# Substitutions in a Minibinder Against a Molybdopterin Biosynthesis Protein

The target was a molybdopterin biosynthesis protein from Mycobacteriaceae.

Target sequence: MVADGNPVGEALHDAVNAGVDVIITSGGTGISPTDTTPEHTVAVLDYVIPGLADAIRRSGLPKVPTSVLSRGVCGVAGRTLIINLPGSPGGVRDGLGVLADVLDHALEQIAGGDHPR

Starting binder: MKLIDRLKIKRGKLEAELKIFYNEEKKEKQFIKEIKGRKGVKKPLIIISDILEKAEEEPTEEDKEKRRKRLEIIIDIGEEVFEILDQ

Structure prediction before any mutation:
């Protein structure tokens, strides 16, 4: 169970309630016992986007073989797209490269619940 | 966890805030960086950077400079993302 006092969980909750379009997180996605960002993220998500998270972790291969240890998730909470990125600057850049190709379309789909295509 | 420090930097259309939380039980500091759009940004974004460090009795000036540089890197990344979102 995630405590109300955890700053990542509170920041996620507050941002979703404020109706932001995108939340990007960095860090807290490894396999260490103190890496809890994925759990805080799942707690606020309505549903996950497994393929996007897989693409992000695979973007480090083959140069960073430990990228497969990432427990990062991606998903939708209300109108908000949430993306877990790794903590390293290289991992962030790689993940943003993946995200840049799909971000506008994903946001249009999330908003398109109000605007049928 | 208890908030023990806060730093804000405004740059262009962005506001970045570093919050430092302390966990007394584990003797660890958790660093949360939030970057959000200021007035005039079309699609709001928040970036949350979660960094966990062992507590040190007193940070050196080098430690403070490293933290400042990390915040600048996240702001630069935030500007790239905001350009994608605003255009």

None of these binders was made or assayed; all structures and binding effects are predictions.

## F31L/I46T/S49A

On the binder's fourth strand, Ile46 packed against target Ala15 and formed backbone hydrogen bonds with Val22 and Ile24, while Ser49 grazed target Ser26. Phe31, on the third strand, had no lasting contact. Together, the substitutions were predicted to impair binding. No reliable pose emerged, leaving the cause unclear.

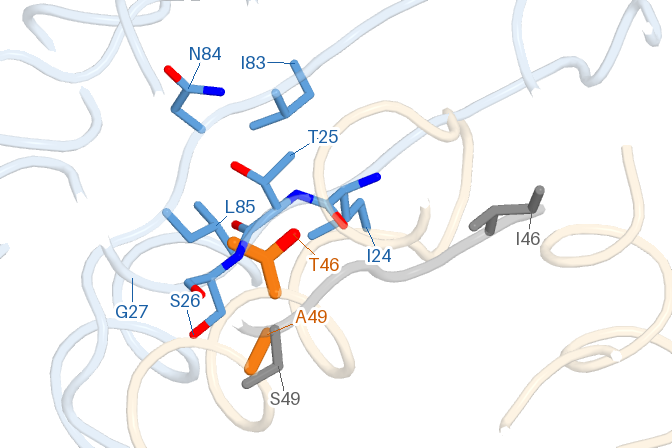
I46T and S49A, overlaid on the earlier pose near target Ile24 to Gly27, with old side chains gray, new ones orange and target residues blue. In every panel, a dashed line is a polar contact in that particular model; the description keeps to bonds found in a majority of the models.

## Q30L

Gln30, on the binder's third strand, only brushed target Asn6, Pro7 and Val8. Predicted binding was greatly improved, and this mutant became the baseline. Leu30 packed against Pro7 and Val8, and binder Ile32 also reached Val8. Leucine probably covered this nonpolar patch better than a polar amide could.

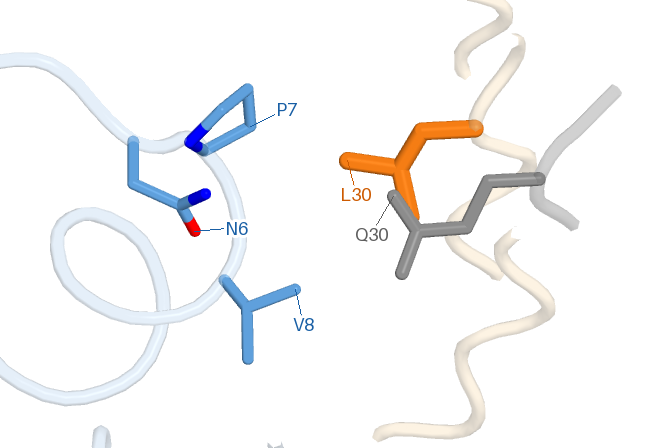
Q30L beside target Asn6, Pro7 and Val8.

## P44K/I46T/D50P

Binder Pro44 and Ile46 paired their backbones with the target strand spanning Asp21 to Ile24, and packed on Val20/Asp21 and Ile23, respectively. Asp50 touched target Val8 and hydrogen-bonded to Thr37. The combination was predicted to improve binding and was carried forward.

The strand pairing persisted. Lys44 added a hydrogen bond to target Asp21, Thr46 packed on Ala15, and Pro50 kept the Val8 contact. No substitution could be credited alone, but I46T, also present in the first mutant, was evidently tolerable here.

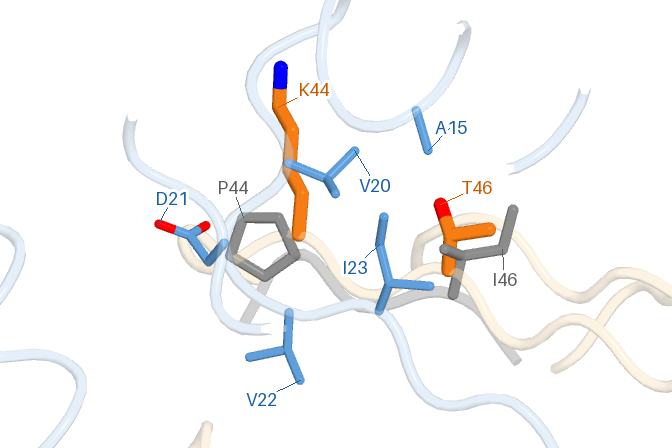
I46T and P44K with target Ala15 and Val20 to Ile23.

## P50N

Binder Pro50 rested against target Val8. Asparagine was predicted to impair binding severely. The binder adopted a different pose, in which Asn50 held no steady contact. Because aspartate had also packed here, polarity alone was an unlikely explanation; proline's rigid ring may have helped hold the strand in place.

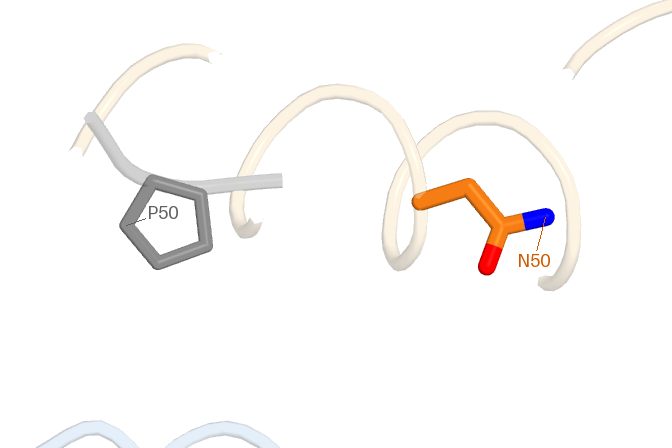
P50N, with the earlier binder overlaid on the mutant's pose.

## K26E/S49G/R70Q

Binder Ser49 and the helix residue Arg70 both hydrogen-bonded to the backbone of target Ser26, whereas Lys26 lay in a loop without stable contact. Predicted binding was sharply reduced. Gly49 merely grazed Ser26, and neither Gln70 nor Glu26 engaged the target. The lost hydrogen bonds were a plausible cause, and glycine may also have loosened the strand.

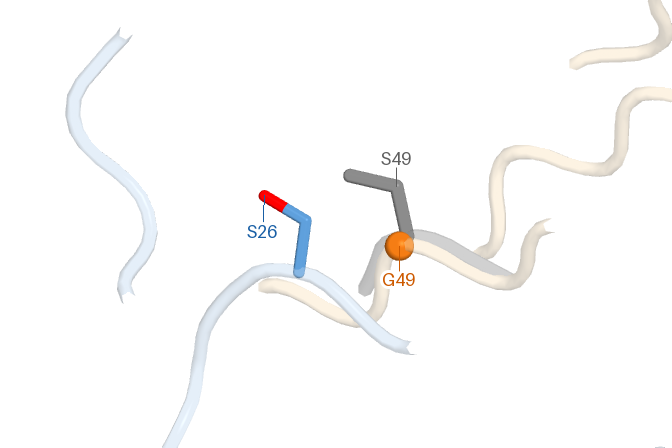
S49G next to target Ser26.

## K44L

Binder Lys44 packed on target Val20 and hydrogen-bonded with Asp21 and Val22. With leucine, predicted binding was reduced. The pose changed and Leu44 made no lasting contact. Losing a positive charge near Asp21 may have mattered, although uncharged proline had maintained the strand pairing earlier.

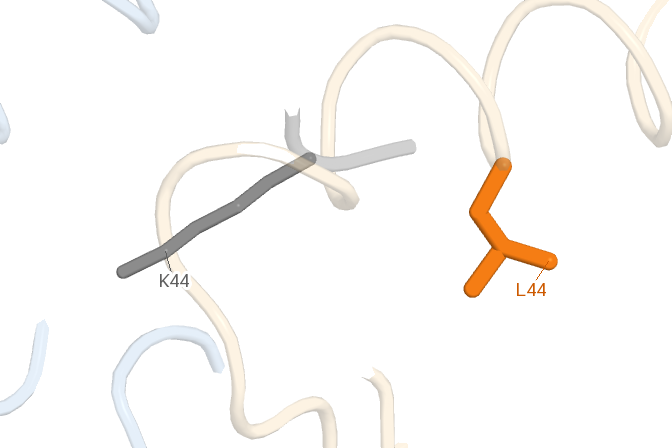
K44L, with the earlier binder superposed on the mutant's pose.

## L45H/P50Y/E80N

Binder Leu45 packed on target Val22 and Ile24, Pro50 on Val8, and the helix residue Glu80 on Leu96. This mutant was predicted to impair binding substantially. The pose shifted, His45 retained only Val22, and Asn80 lost contact. Tyr50 touched Val8 and hydrogen-bonded to the target's Thr37 backbone, but this apparently could not offset the poorer packing elsewhere.

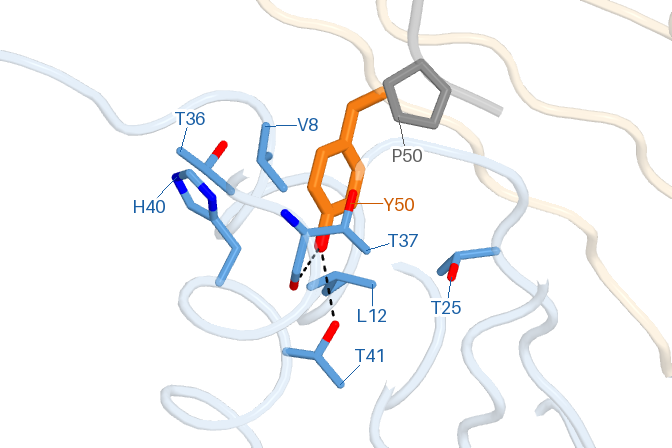
P50Y among target Val8, Leu12, Thr25 and Thr37.

## F21Y

Phe21, on the binder's second strand, lay against target Pro7. Predicted binding was essentially unchanged, and the baseline kept phenylalanine. Tyr21 made the same contact, suggesting that the aromatic ring did the work and the hydroxyl added little.

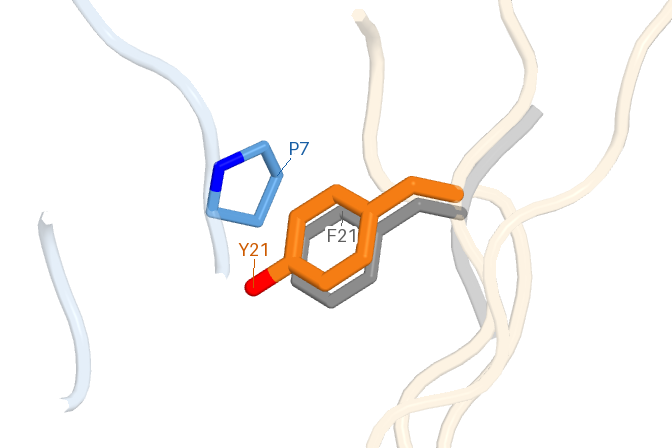
F21Y against target Pro7.

## E34G/K42E/V81R

Val81 in the binder's helix packed on target Ile24, while Glu34 and Lys42 lightly touched target Ala11 and Asp21, respectively. Predicted binding was greatly reduced, and no dependable pose was obtained. Arginine in a nonpolar site, glutamate near an aspartate and glycine within a strand were all possible liabilities.

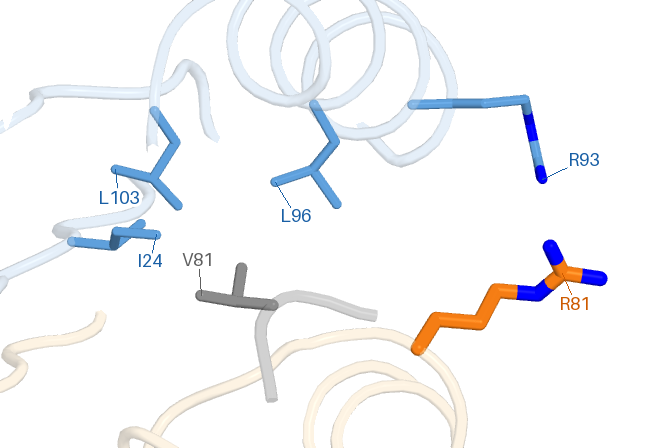
V81R, overlaid on the earlier pose near target Ile24, Arg93, Leu96 and Leu103.

## L85Y

Leu85, near the end of the binder's helix, packed on target Leu103. Tyrosine was predicted to impair binding, even though it kept that contact, reached Leu107 and hydrogen-bonded to Asp21. Binder Lys43, Ile73 and Ile77 lost their respective contacts with target Asp21, Val92 and Ile24, so the larger ring may have disturbed the helix's seating.

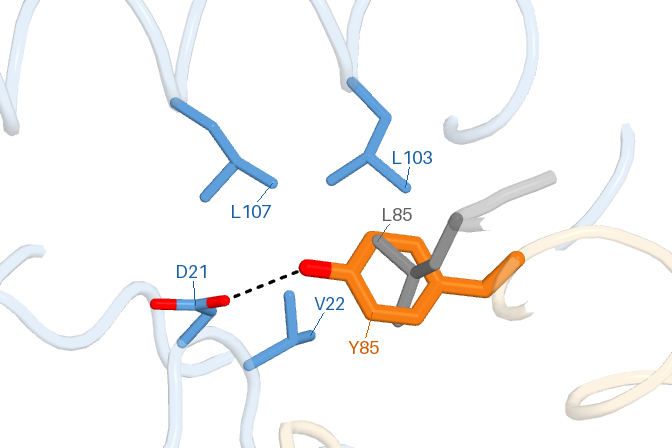
L85Y with target Asp21, Val22, Leu103 and Leu107.

## N23D/I73L/D76E

In the binder's helix, Ile73 packed on target Pro89 and Val92. Neither Asp76 nor the strand residue Asn23 had a steady contact. Predicted binding was improved, and all three substitutions entered the baseline.

Leu73 preserved the packing, and Asp23 remained uninvolved. Glu76 packed against target Arg93 and formed a salt bridge with it. Glutamate's extra methylene probably brought the charge within reach, though D76E was never tried alone.

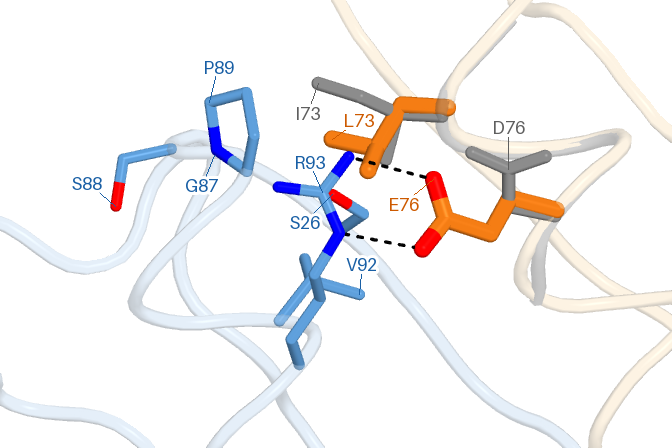
I73L and D76E near target Pro89, Val92 and Arg93.

## F21R/L30F/L73F

Binder Phe21 and Leu30 both contacted target Pro7, and Leu73 lay on Pro89 and Val92. The substitutions were predicted to impair binding markedly. Both new phenylalanines kept those contacts, but Arg21 only skimmed target Pro7 and Glu10. Binder Glu76 lost its salt bridge, and Leu52 left target Thr34. Poorer coverage of Pro7 or crowding by the new rings could have been responsible.

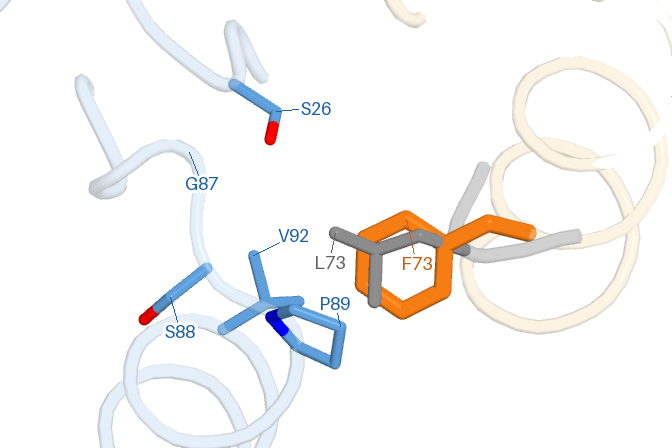
L73F near target Ser26, Pro89 and Val92.

## I48Q/V81E/I84R

Binder Ile48 packed on target Ala11 and Leu12, its backbone pairing with Ile24 and Ser26. Binder Val81 touched target Ile24, and Ile84 touched Ala100 and Leu103. Predicted binding was drastically reduced, with no trustworthy pose. Burying polar or charged groups against these nonpolar surfaces would likely have been costly.

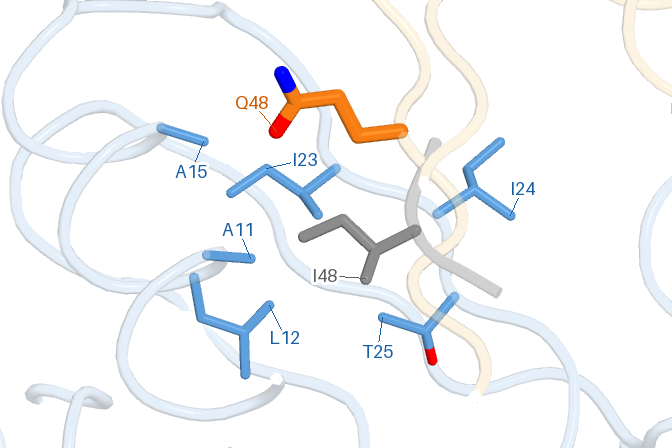
I48Q among target Ala11, Leu12, Ala15 and Ile23 to Thr25.

## K44E

Binder Lys44 sat beside target Val20 and Asp21, within the strand pairing. Reversing its charge was predicted to impair binding. Glu44 kept the packing and hydrogen bonds, although binder Pro50 lost contact with target Gly27. Repulsion from Asp21 was a reasonable inference, consistent with lysine also outperforming neutral leucine.

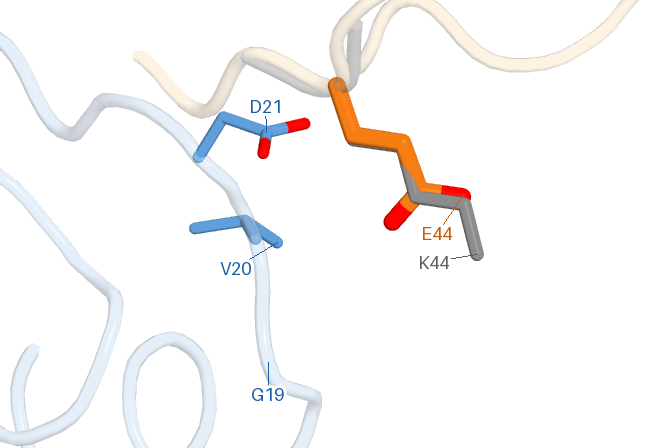
K44E beside target Gly19, Val20 and Asp21.

## E34D

Glu34, on the binder's third strand, made only glancing contact with target Ala11. Predicted binding was reduced with aspartate. Asp34 no longer reached the target, and binder Arg70 rearranged its hydrogen bonds around target Ser26 and Gly87. These changes did not clearly explain the result, though aspartate is generally less suited to strands.

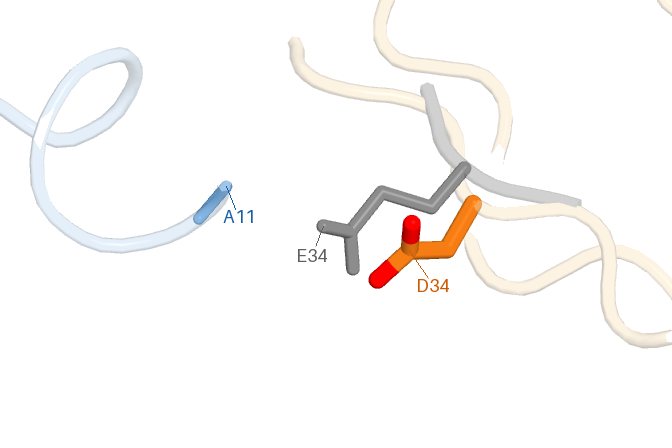
E34D near target Ala11.

## S49Y

Binder Ser49 hydrogen-bonded to the backbone of target Ser26. Tyrosine was predicted to impair binding strongly. It packed on Ser26 without that bond, while binder Arg70 lost its own bond to Ser26 and Pro50 left target Gly27. The site appeared to prefer a small hydrogen-bonding side chain, in keeping with the earlier mutants containing alanine or glycine.

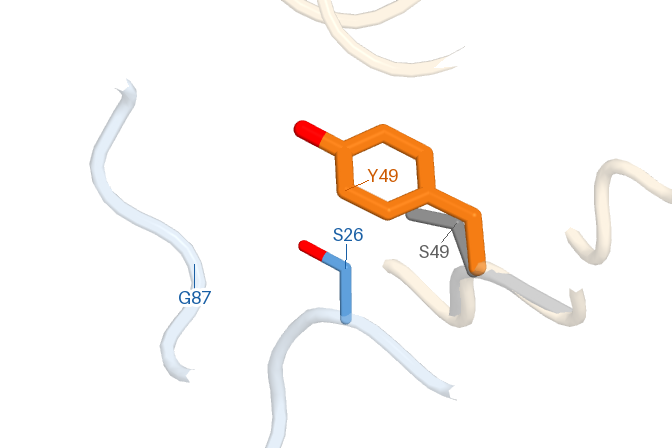
S49Y beside target Ser26 and Gly87.

## M1R/L45E/L52Y

Binder Met1 touched target Pro7, Leu45 packed on Val22 and Ile24, and Leu52 lay against Thr34. Predicted binding was much reduced, and the binder could not be placed with confidence. A carboxylate facing Val22 and Ile24 was a likely liability, but the other substitutions may have contributed.

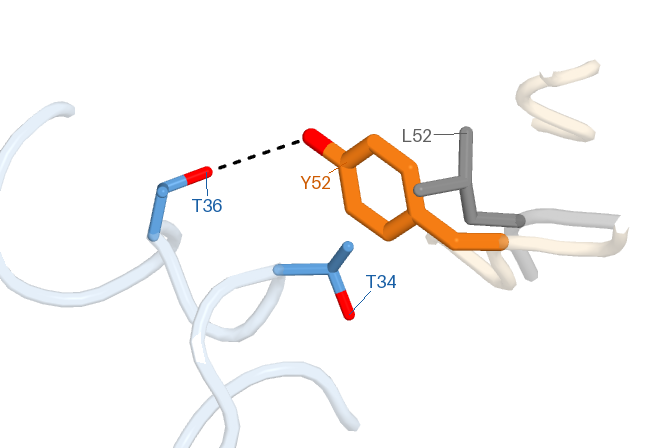
L52Y near target Thr34 and Thr36.

## The resulting design

The best design carried Q30L, P44K/I46T/D50P and N23D/I73L/D76E. Its predicted binding was greatly improved over the start, and its interface was modelled with confidence.

Final binder: MKLIDRLKIKRGKLEAELKIFYDEEKKEKLFIKEIKGRKGVKKKLTIISPILEKAEEEPTEEDKEKRRKRLELIIEIGEEVFEILDQ

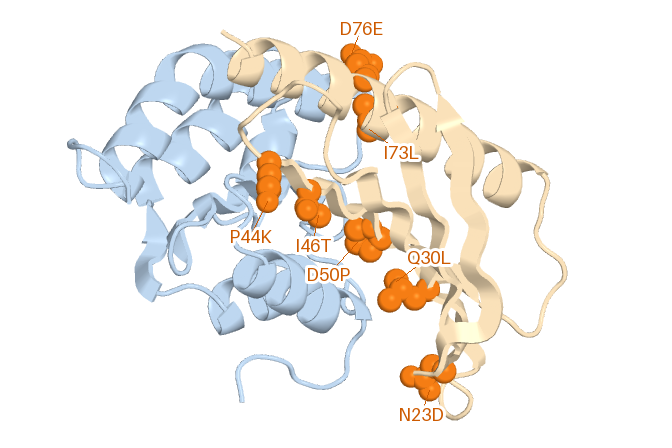
The final complex, with the target pale blue, the binder pale orange and side chains differing from the start as orange spheres.

## What the predictions favored

The predictions favored a binder strand, residues 44 to 48, paired with the target backbone from Asp21 to Ser26. Along it, binder Leu45 and Ile48 supplied aliphatic packing, Thr46 met target Ala15, and Lys44 placed a positive charge near target Asp21. Just beyond, small polar Ser49 and the helix's Arg70 hydrogen-bonded to target Ser26, and Pro50 rested on Val8.

Two nonpolar surfaces flanked this pairing. Target Pro7 and Val8 suited leucine at binder position 30, supported by Ile32 and an aromatic ring at 21. Target Ile24, Pro89, Val92, Leu96, Ala100 and Leu103 suited aliphatic side chains at binder positions 73, 77, 81, 84 and 85, with Glu76 reaching target Arg93 at the edge.

The predictions argued against tyrosine at binder positions 49 and 85, leucine or glutamate at 44, asparagine at 50 and aspartate at 34. They also disfavored polar or charged replacements at 21, 45, 48, 81 and 84, apart from tyrosine at 21, although that evidence came only from combined substitutions.